Side-chain changes in a minibinder against 6-phosphogluconate phosphatase

The target is a 6-phosphogluconate phosphatase from Betaproteobacteria, or possibly one domain of it. The site is a largely nonpolar stretch of helix and its flanking loops, and the binder is a helical minibinder of 71 residues.

Target sequence: MPDTATTPPRFTHLISDCDGVLIDSEAVALQALLELLGPRLPNLPEGVTLQGLIEPRLGQRLVPLMQDIYKELGLPQLPADEIMAIGNAVDAACDAQLRAVPGVAQALAAIPLPKAVASNSVSARVLSALERTGMAPLFDKRVFTPDLVGHAKPHPGVYLAAAAAFGVPPSQCLVLEDSVTGVTAAVAAGMTVLGFIGGGHIAAGQEARLKAAGAHVVFNDMASLPALVAAVMDTATV

Starting binder: SSLIEKNARILEEIMKSDDEDAEEALERFMERAEELEENFDGDEDELERALIKVIVEVFYEWQLRRRARSR

Structure prediction before any mutation:
Amino acid sequence: MPDTATTPPRFTHLISDCDGVLIDSEAVALQALLELLGPRLPNLPEGVTLQGLIEPRLGQRLVPLMQDIYKELGLPQLPADEIMAIGNAVDAACDAQLRAVPGVAQALAAIPLPKAVASNSVSARVLSALERTGMAPLFDKRVFTPDLVGHAKPHPGVYLAAAAAFGVPPSQCLVLEDSVTGVTAAVAAGMTVLGFIGGGHIAAGQEARLKAAGAHVVFNDMASLPALVAAVMDTATV
Amino acid sequence: SSLIEKNARILEEIMKSDDEDAEEALERFMERAEELEENFDGDEDELERALIKVIVEVFYEWQLRRRARSR
């Protein structure tokens, strides 16, 4: 007669989003945009700052972000080659000045689960970012991205590929995510999501949006993550 | 091939089911995987990555069918 005394732990593997969870790219992008657009916009209306125009748009693709700013200011759009060059320079700055989310490497090292990354970025960029921030050993090159899998979030494909590579049911996977798009993907894969809202720029109401998309719990400090994972594992085992 | 058989066992493991829908999913995987291998011109690592894509597609179709049936 099987009984609950031999029931394995419900969660056996961790899958993390990259941007906004592992890598804090938004602060670098903001600084680069201030440096590159600032000289081009010296005469902003009274009470308007370039930072105030950029911050609500962080997370968008860079060319549309800049086009929206110029449109809001009533200015002619930059020439296509100039706006592309600015976008490329911002991307280069982000690549040059990679920063880990504060405390994330230490938190993940304290969690004794095998780990993978599922990201909408291209695999080469994710792998490079992990190497340069010193987090690569945490994941052992287990990176799943649309260029490898053929589907981007909110399709569950990158999460399903991680579960397939581990050889475990999605129900045994915990996910770290910071976006509605990513939570939607992980929930569609059948996984349990811990929503992170401690990133550099969090819009009001983000906790409610992540929960509405299906995040199991939300947290705002990577230092609390190991205890949160332990608590979720203890509760799920019962 | 042995790579296809390895990935079929992975699909079985992530489904954790032996019902009729799971058997059909394994059949679909085998058909698509054999067709893929027959026409594939990459190395073994490239083939395994392509087979993971097939696992993803078949597993997702299986999940959708299970949800429709359980209602």

On the target, G157, L160, A161 and A164 form the middle of the site, with V149, H151 and H155 toward one end and the loop from G167 to P169 at the other. The binder meets it with helix 3, helix 1 and the loop after helix 1. Each step alters the working design, meaning the best so far. Every structure and outcome here is computed, with no measurement behind it.

Step 1. The predicted verdict on Y60I is that it is detrimental. Y60, on binder helix 3, rests against target H155, P156 and L160, whereas the isoleucine variant cannot be placed reliably. A short, branched side chain probably cannot cover the surface that a ring does. Y60 stays.

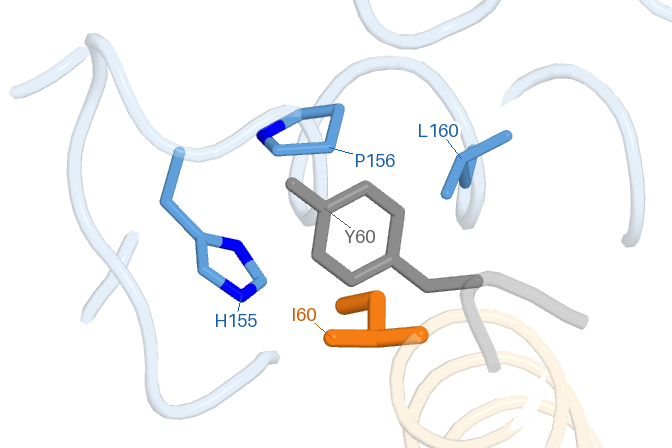
Y60I beside target H155, P156 and L160, with the old side chain gray, the new one orange and target residues blue. In every panel, a dashed line is a polar contact in that particular model; the text follows the consensus of the predictions, so the two can differ.

Step 2. Once V56L is introduced, the binder is predicted to hold more weakly. V56 sits on helix 3 at the centre of the interface, against target G157, L160 and A161. Leucine yields no dependable model, but glycine and alanine let a helix approach closely, so its extra length may push the partners apart. Valine is kept.

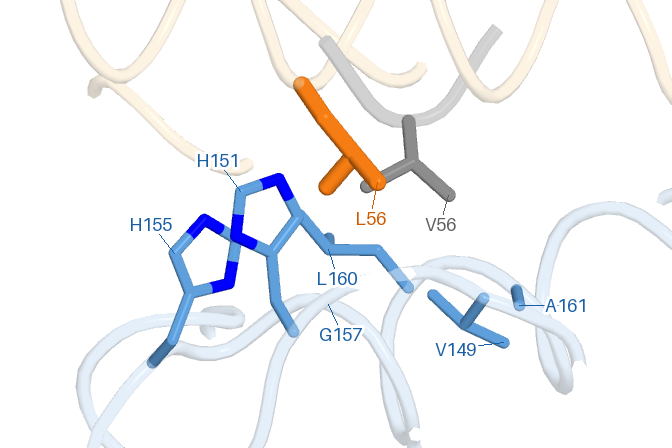
V56L with target V149, H151, H155, G157, L160 and A161.

Step 3. In the presence of K16F+V56F, modelled binding appears diminished. In the working design, loop residue K16 lies against target P169 and V56 against the central helix; with both phenylalanines, the arrangement becomes uncertain. Crowding at position 56 is plausible, though the two effects cannot be separated. Neither change is kept.

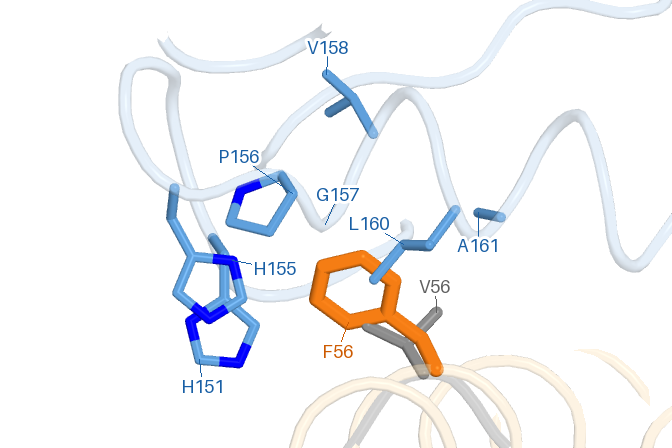
V56F, with the variant laid onto the earlier pose, near target residues including G157, L160 and A161.

Step 4. The binder bearing V56I is expected to stick less well than the working design. Isoleucine retains valine's branching and adds just one carbon, yet the fit against target G157, L160 and A161 gives way to an uncertain placement. This suggests very little spare room, and V56 remains.

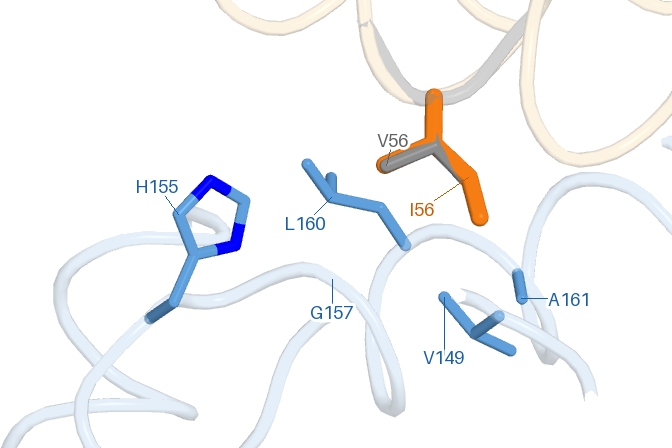
V56I, overlaid on the earlier pose, with target V149, H155, G157, L160 and A161.

Step 5. The I14L+V56L variant is computed to bind worse. I14, on binder helix 1, normally touches target A164, G167 and V168, and the variant offers no trustworthy contacts to compare. Since V56L is unfavorable alone, this says little about leucine at position 14. Both changes are dropped.

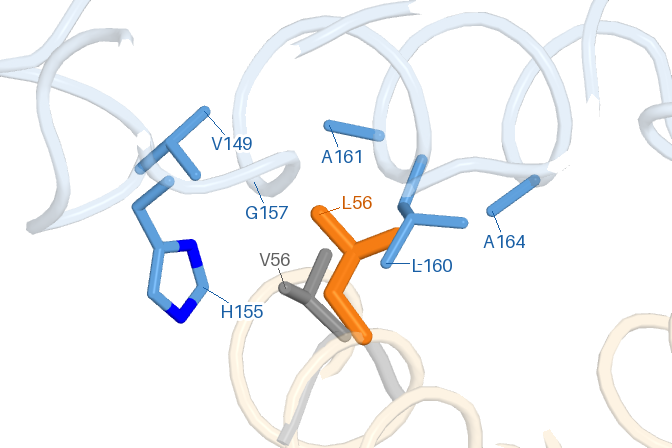
V56L, overlaid on the earlier pose, among target residues including G157, L160, A161 and A164.

Step 6. E57D is expected to strengthen the complex. E57, on binder helix 3, only grazes target H151, while aspartate forms a hydrogen bond to it. The charge is the same, so the likely advantage is geometric, with the shorter side chain holding its carboxylate where the histidine can use it. E57D enters the working design.

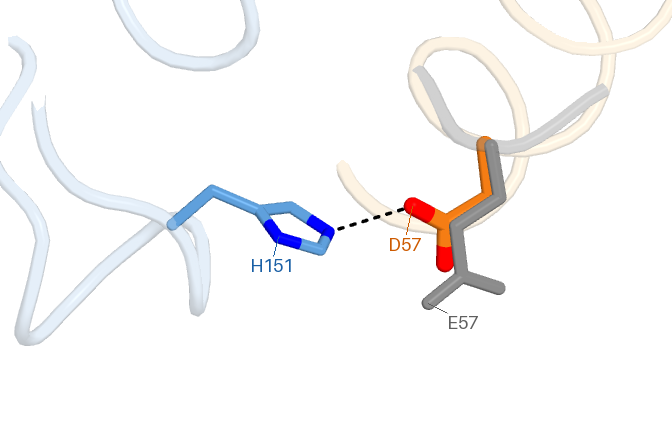
E57D beside target H151.

Step 7. The predicted verdict on Y60W is that it is inconsequential. Tryptophan keeps tyrosine's contacts with target H155 and P156 and adds a hydrogen bond to H155. However, it leaves target L160, and binder Q63 loses its hydrogen bond to the backbone of target A189. Gains and losses may roughly cancel. The working design retains Y60.

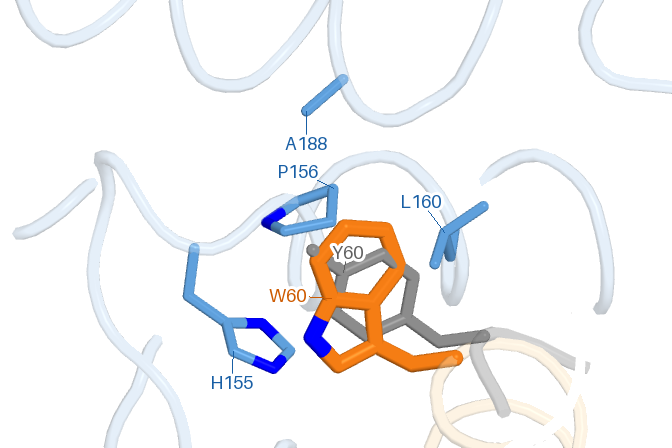
Y60W with target H155, P156, L160 and A188.

Step 8. Once K53I+F59D is introduced, predicted binding becomes far weaker. On helix 3 of the working design, K53 leans on target V149 and F59 covers target L160 and P170; the variant has no well-defined position. Putting a carboxylate against that nonpolar patch is probably costly, although K53I may contribute too. Both are discarded.

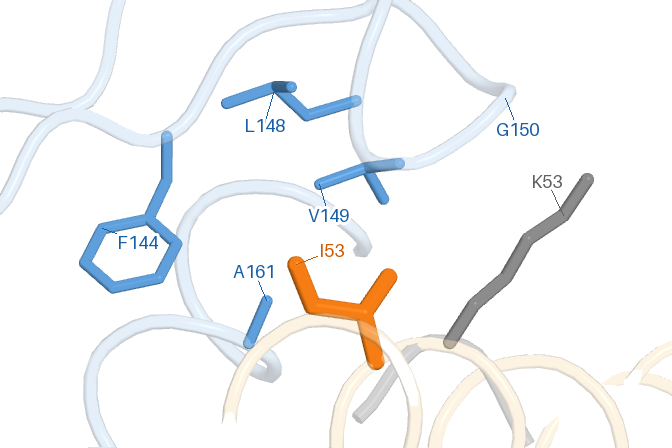
K53I with target F144, L148, V149, G150 and A161.

Step 9. With K53H present, computed binding appears diminished. Lysine can lay its long, flexible hydrocarbon stem against target V149 while leaving its charge in water. Histidine may be unable to follow that path, but the model is too uncertain to show where it goes. K53 stays.

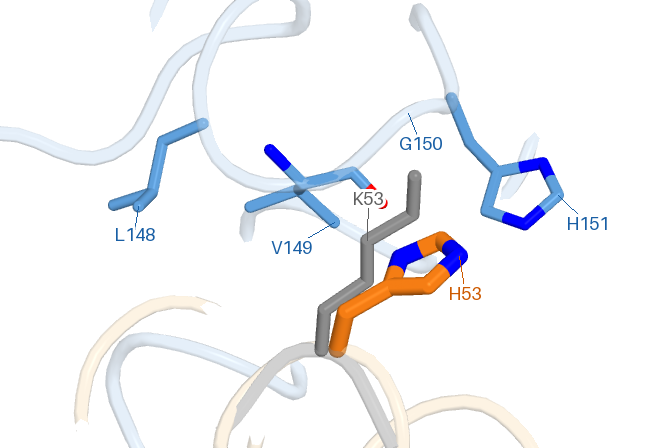
K53H with target L148, V149, G150 and H151.

Step 10. The binder bearing K16I is predicted to hold the target less well than the working design. K16 touches target P169, whereas isoleucine finds no consistent partner. Elsewhere, binder I14 comes off target A164 and binder Y60 off target L160, suggesting that the loop influences how the whole binder sits. The change is not kept.

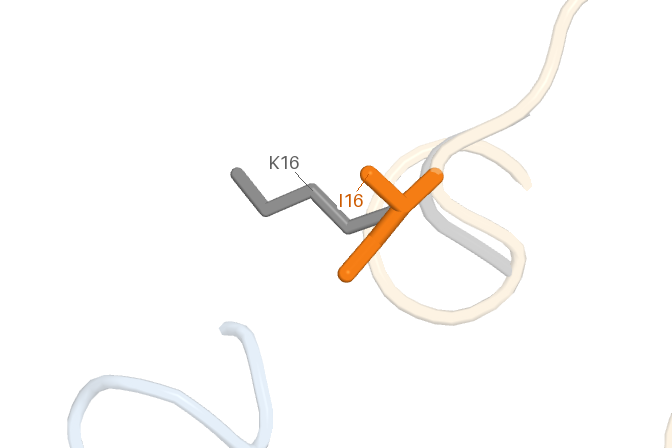
K16I, with the old binder laid onto the new pose and no target residue close enough to draw.

Step 11. The E13L variant binds worse in the prediction. At this helix 1 position, glutamate and leucine alike only brush target G167 and P169, so the added hydrophobic surface buys little. Meanwhile binder I14 loses target A164, binder Y60 loses target L160, and the hydrogen bond from binder Q63 to the target A189 backbone disappears. A shift in seating may be responsible. E13 remains.

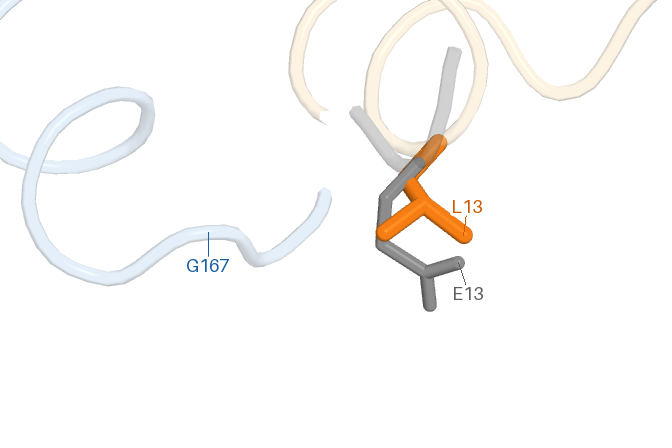
E13L beside target G167.

Step 12. E13Y is expected to weaken the complex greatly. The variant cannot be positioned with confidence, and glutamate's marginal contact with target G167 and P169 does not explain so large an effect. Taken with E13L, it suggests that this rim position is poorly suited to more hydrophobic residues. Glutamate is again retained.

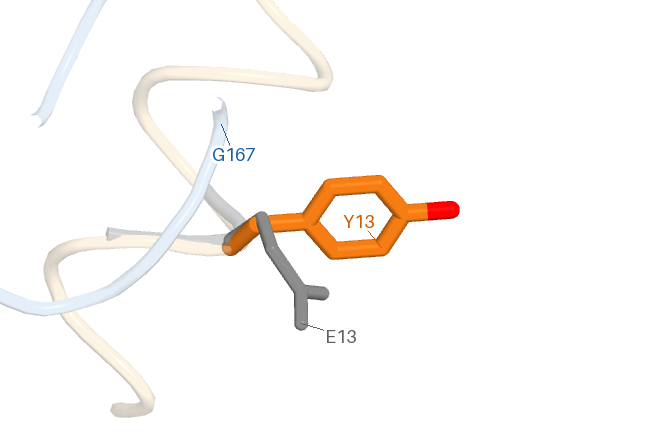
E13Y, overlaid on the earlier pose, beside target G167.

Step 13. The computed verdict on I10A is unfavorable. I10 reaches from binder helix 1 to target A164, and trimming it leaves no reliable bound arrangement. With only a methyl group on the target's side, the binder probably has to supply the reach. I10 stays.

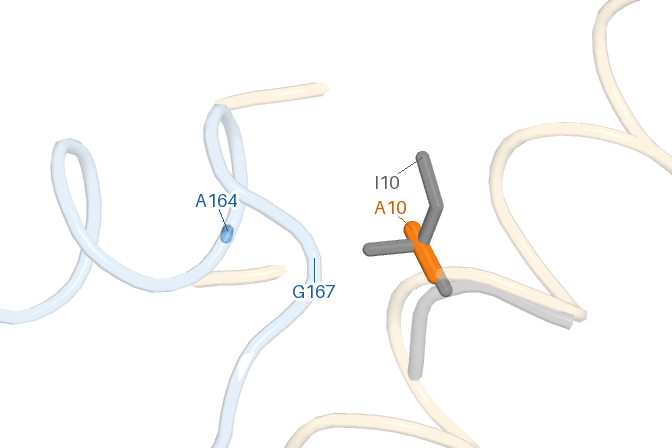
I10A with target A164 and G167.

Step 14. Once V56N is introduced, the design is predicted to be a much weaker binder. Valine's contacts with target G157, L160 and A161 give way to an unresolved interface. Asparagine is similar in size, so the likely problem is burying a polar amide without good hydrogen-bond partners. The change is rejected.

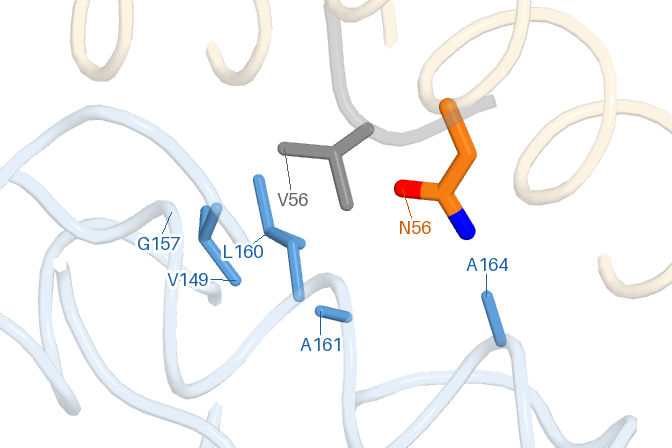
V56N with target V149, G157, L160, A161 and A164.

Step 15. In the presence of K16E+F59Y, modelled binding appears enhanced. Binder E16 preserves lysine's contact with target P169 and adds a hydrogen bond to target S171, while Y59 covers target L160 and P170 as phenylalanine does. The new bond is an attractive explanation, but neither change is tested alone. Binder Y60 also loses target L160, so that contact seems dispensable. Both changes join E57D in the working design.

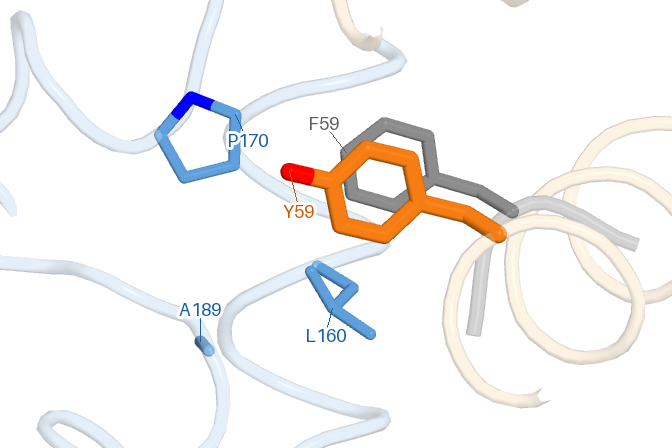
F59Y with target L160, P170 and A189.

Step 16. The binder bearing I14M is predicted to stick far better than the working design. At this stage I14 touches target V168 and P169. Methionine gives up V168, keeps P169 and reaches target A164 and P170. Its flexible, unbranched chain probably follows the surface between helix and loop better than isoleucine can. I14M is carried forward.

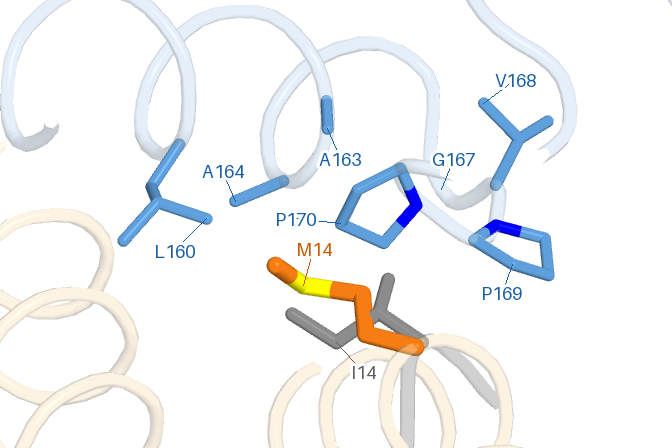
I14M with target L160, A163, A164, G167, V168, P169 and P170.

Step 17. The I10F variant is computed to bind worse. Binder I10 now touches target A164 and G167, but phenylalanine retains only G167, and binder Q63 loses a hydrogen bond to the backbone of target A188. Together with I10A, this points to a preference for a medium-sized aliphatic side chain. I10 is kept.

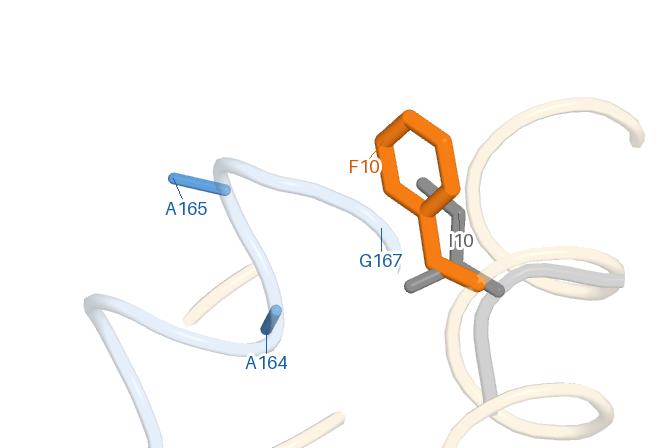
I10F with target A164, A165 and G167.

The best design overall carries I14M+K16E+E57D+F59Y and is predicted to bind far better than the start, with a confidently modelled interface.

Final binder: SSLIEKNARILEEMMESDDEDAEEALERFMERAEELEENFDGDEDELERALIKVIVDVYYEWQLRRRARSR

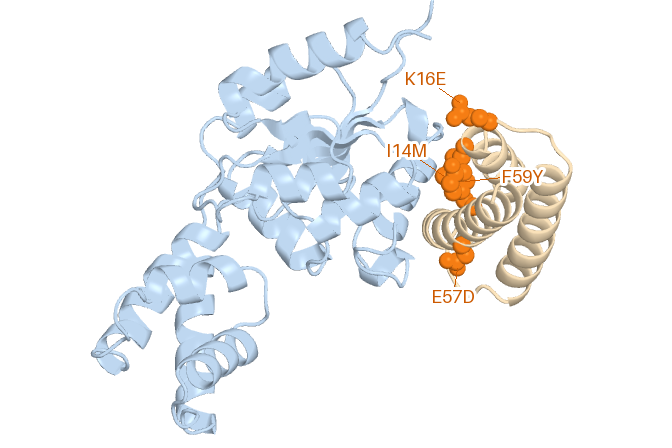
The final complex, with the target pale blue, the binder pale orange and side chains that differ from the start as orange spheres.

Against this target, the predictions favor a closely fitted nonpolar centre. Binder position 56 does best with valine against target G157, L160 and A161. Nearby, binder I52 covers target A161 and A165 and binder I55 covers target A164, though neither is varied. From helix 1, the favored residues are isoleucine at 10 and methionine at 14, the latter spanning target A164, P169 and P170. Aromatic rings appear to suit binder position 59, over target L160 and P170, and position 60, where tyrosine and tryptophan serve about equally against target H155 and P156.

At the rim, the predictions favor charged binder residues: glutamate at 13, lysine at 53 against target V149, and glutamate at 16 near target S171, at least alongside binder Y59. Aspartate is preferred at 57, although its bond to target H151 is not among the final model's contacts. Binder Q63 and R67 both hydrogen-bond to the backbone of target A188. The changes to avoid are extra bulk or polarity at 56, a much smaller or larger residue at 10, loss of the ring at 60 and probably at 59, histidine at 53, and hydrophobic replacements at 13 or 16.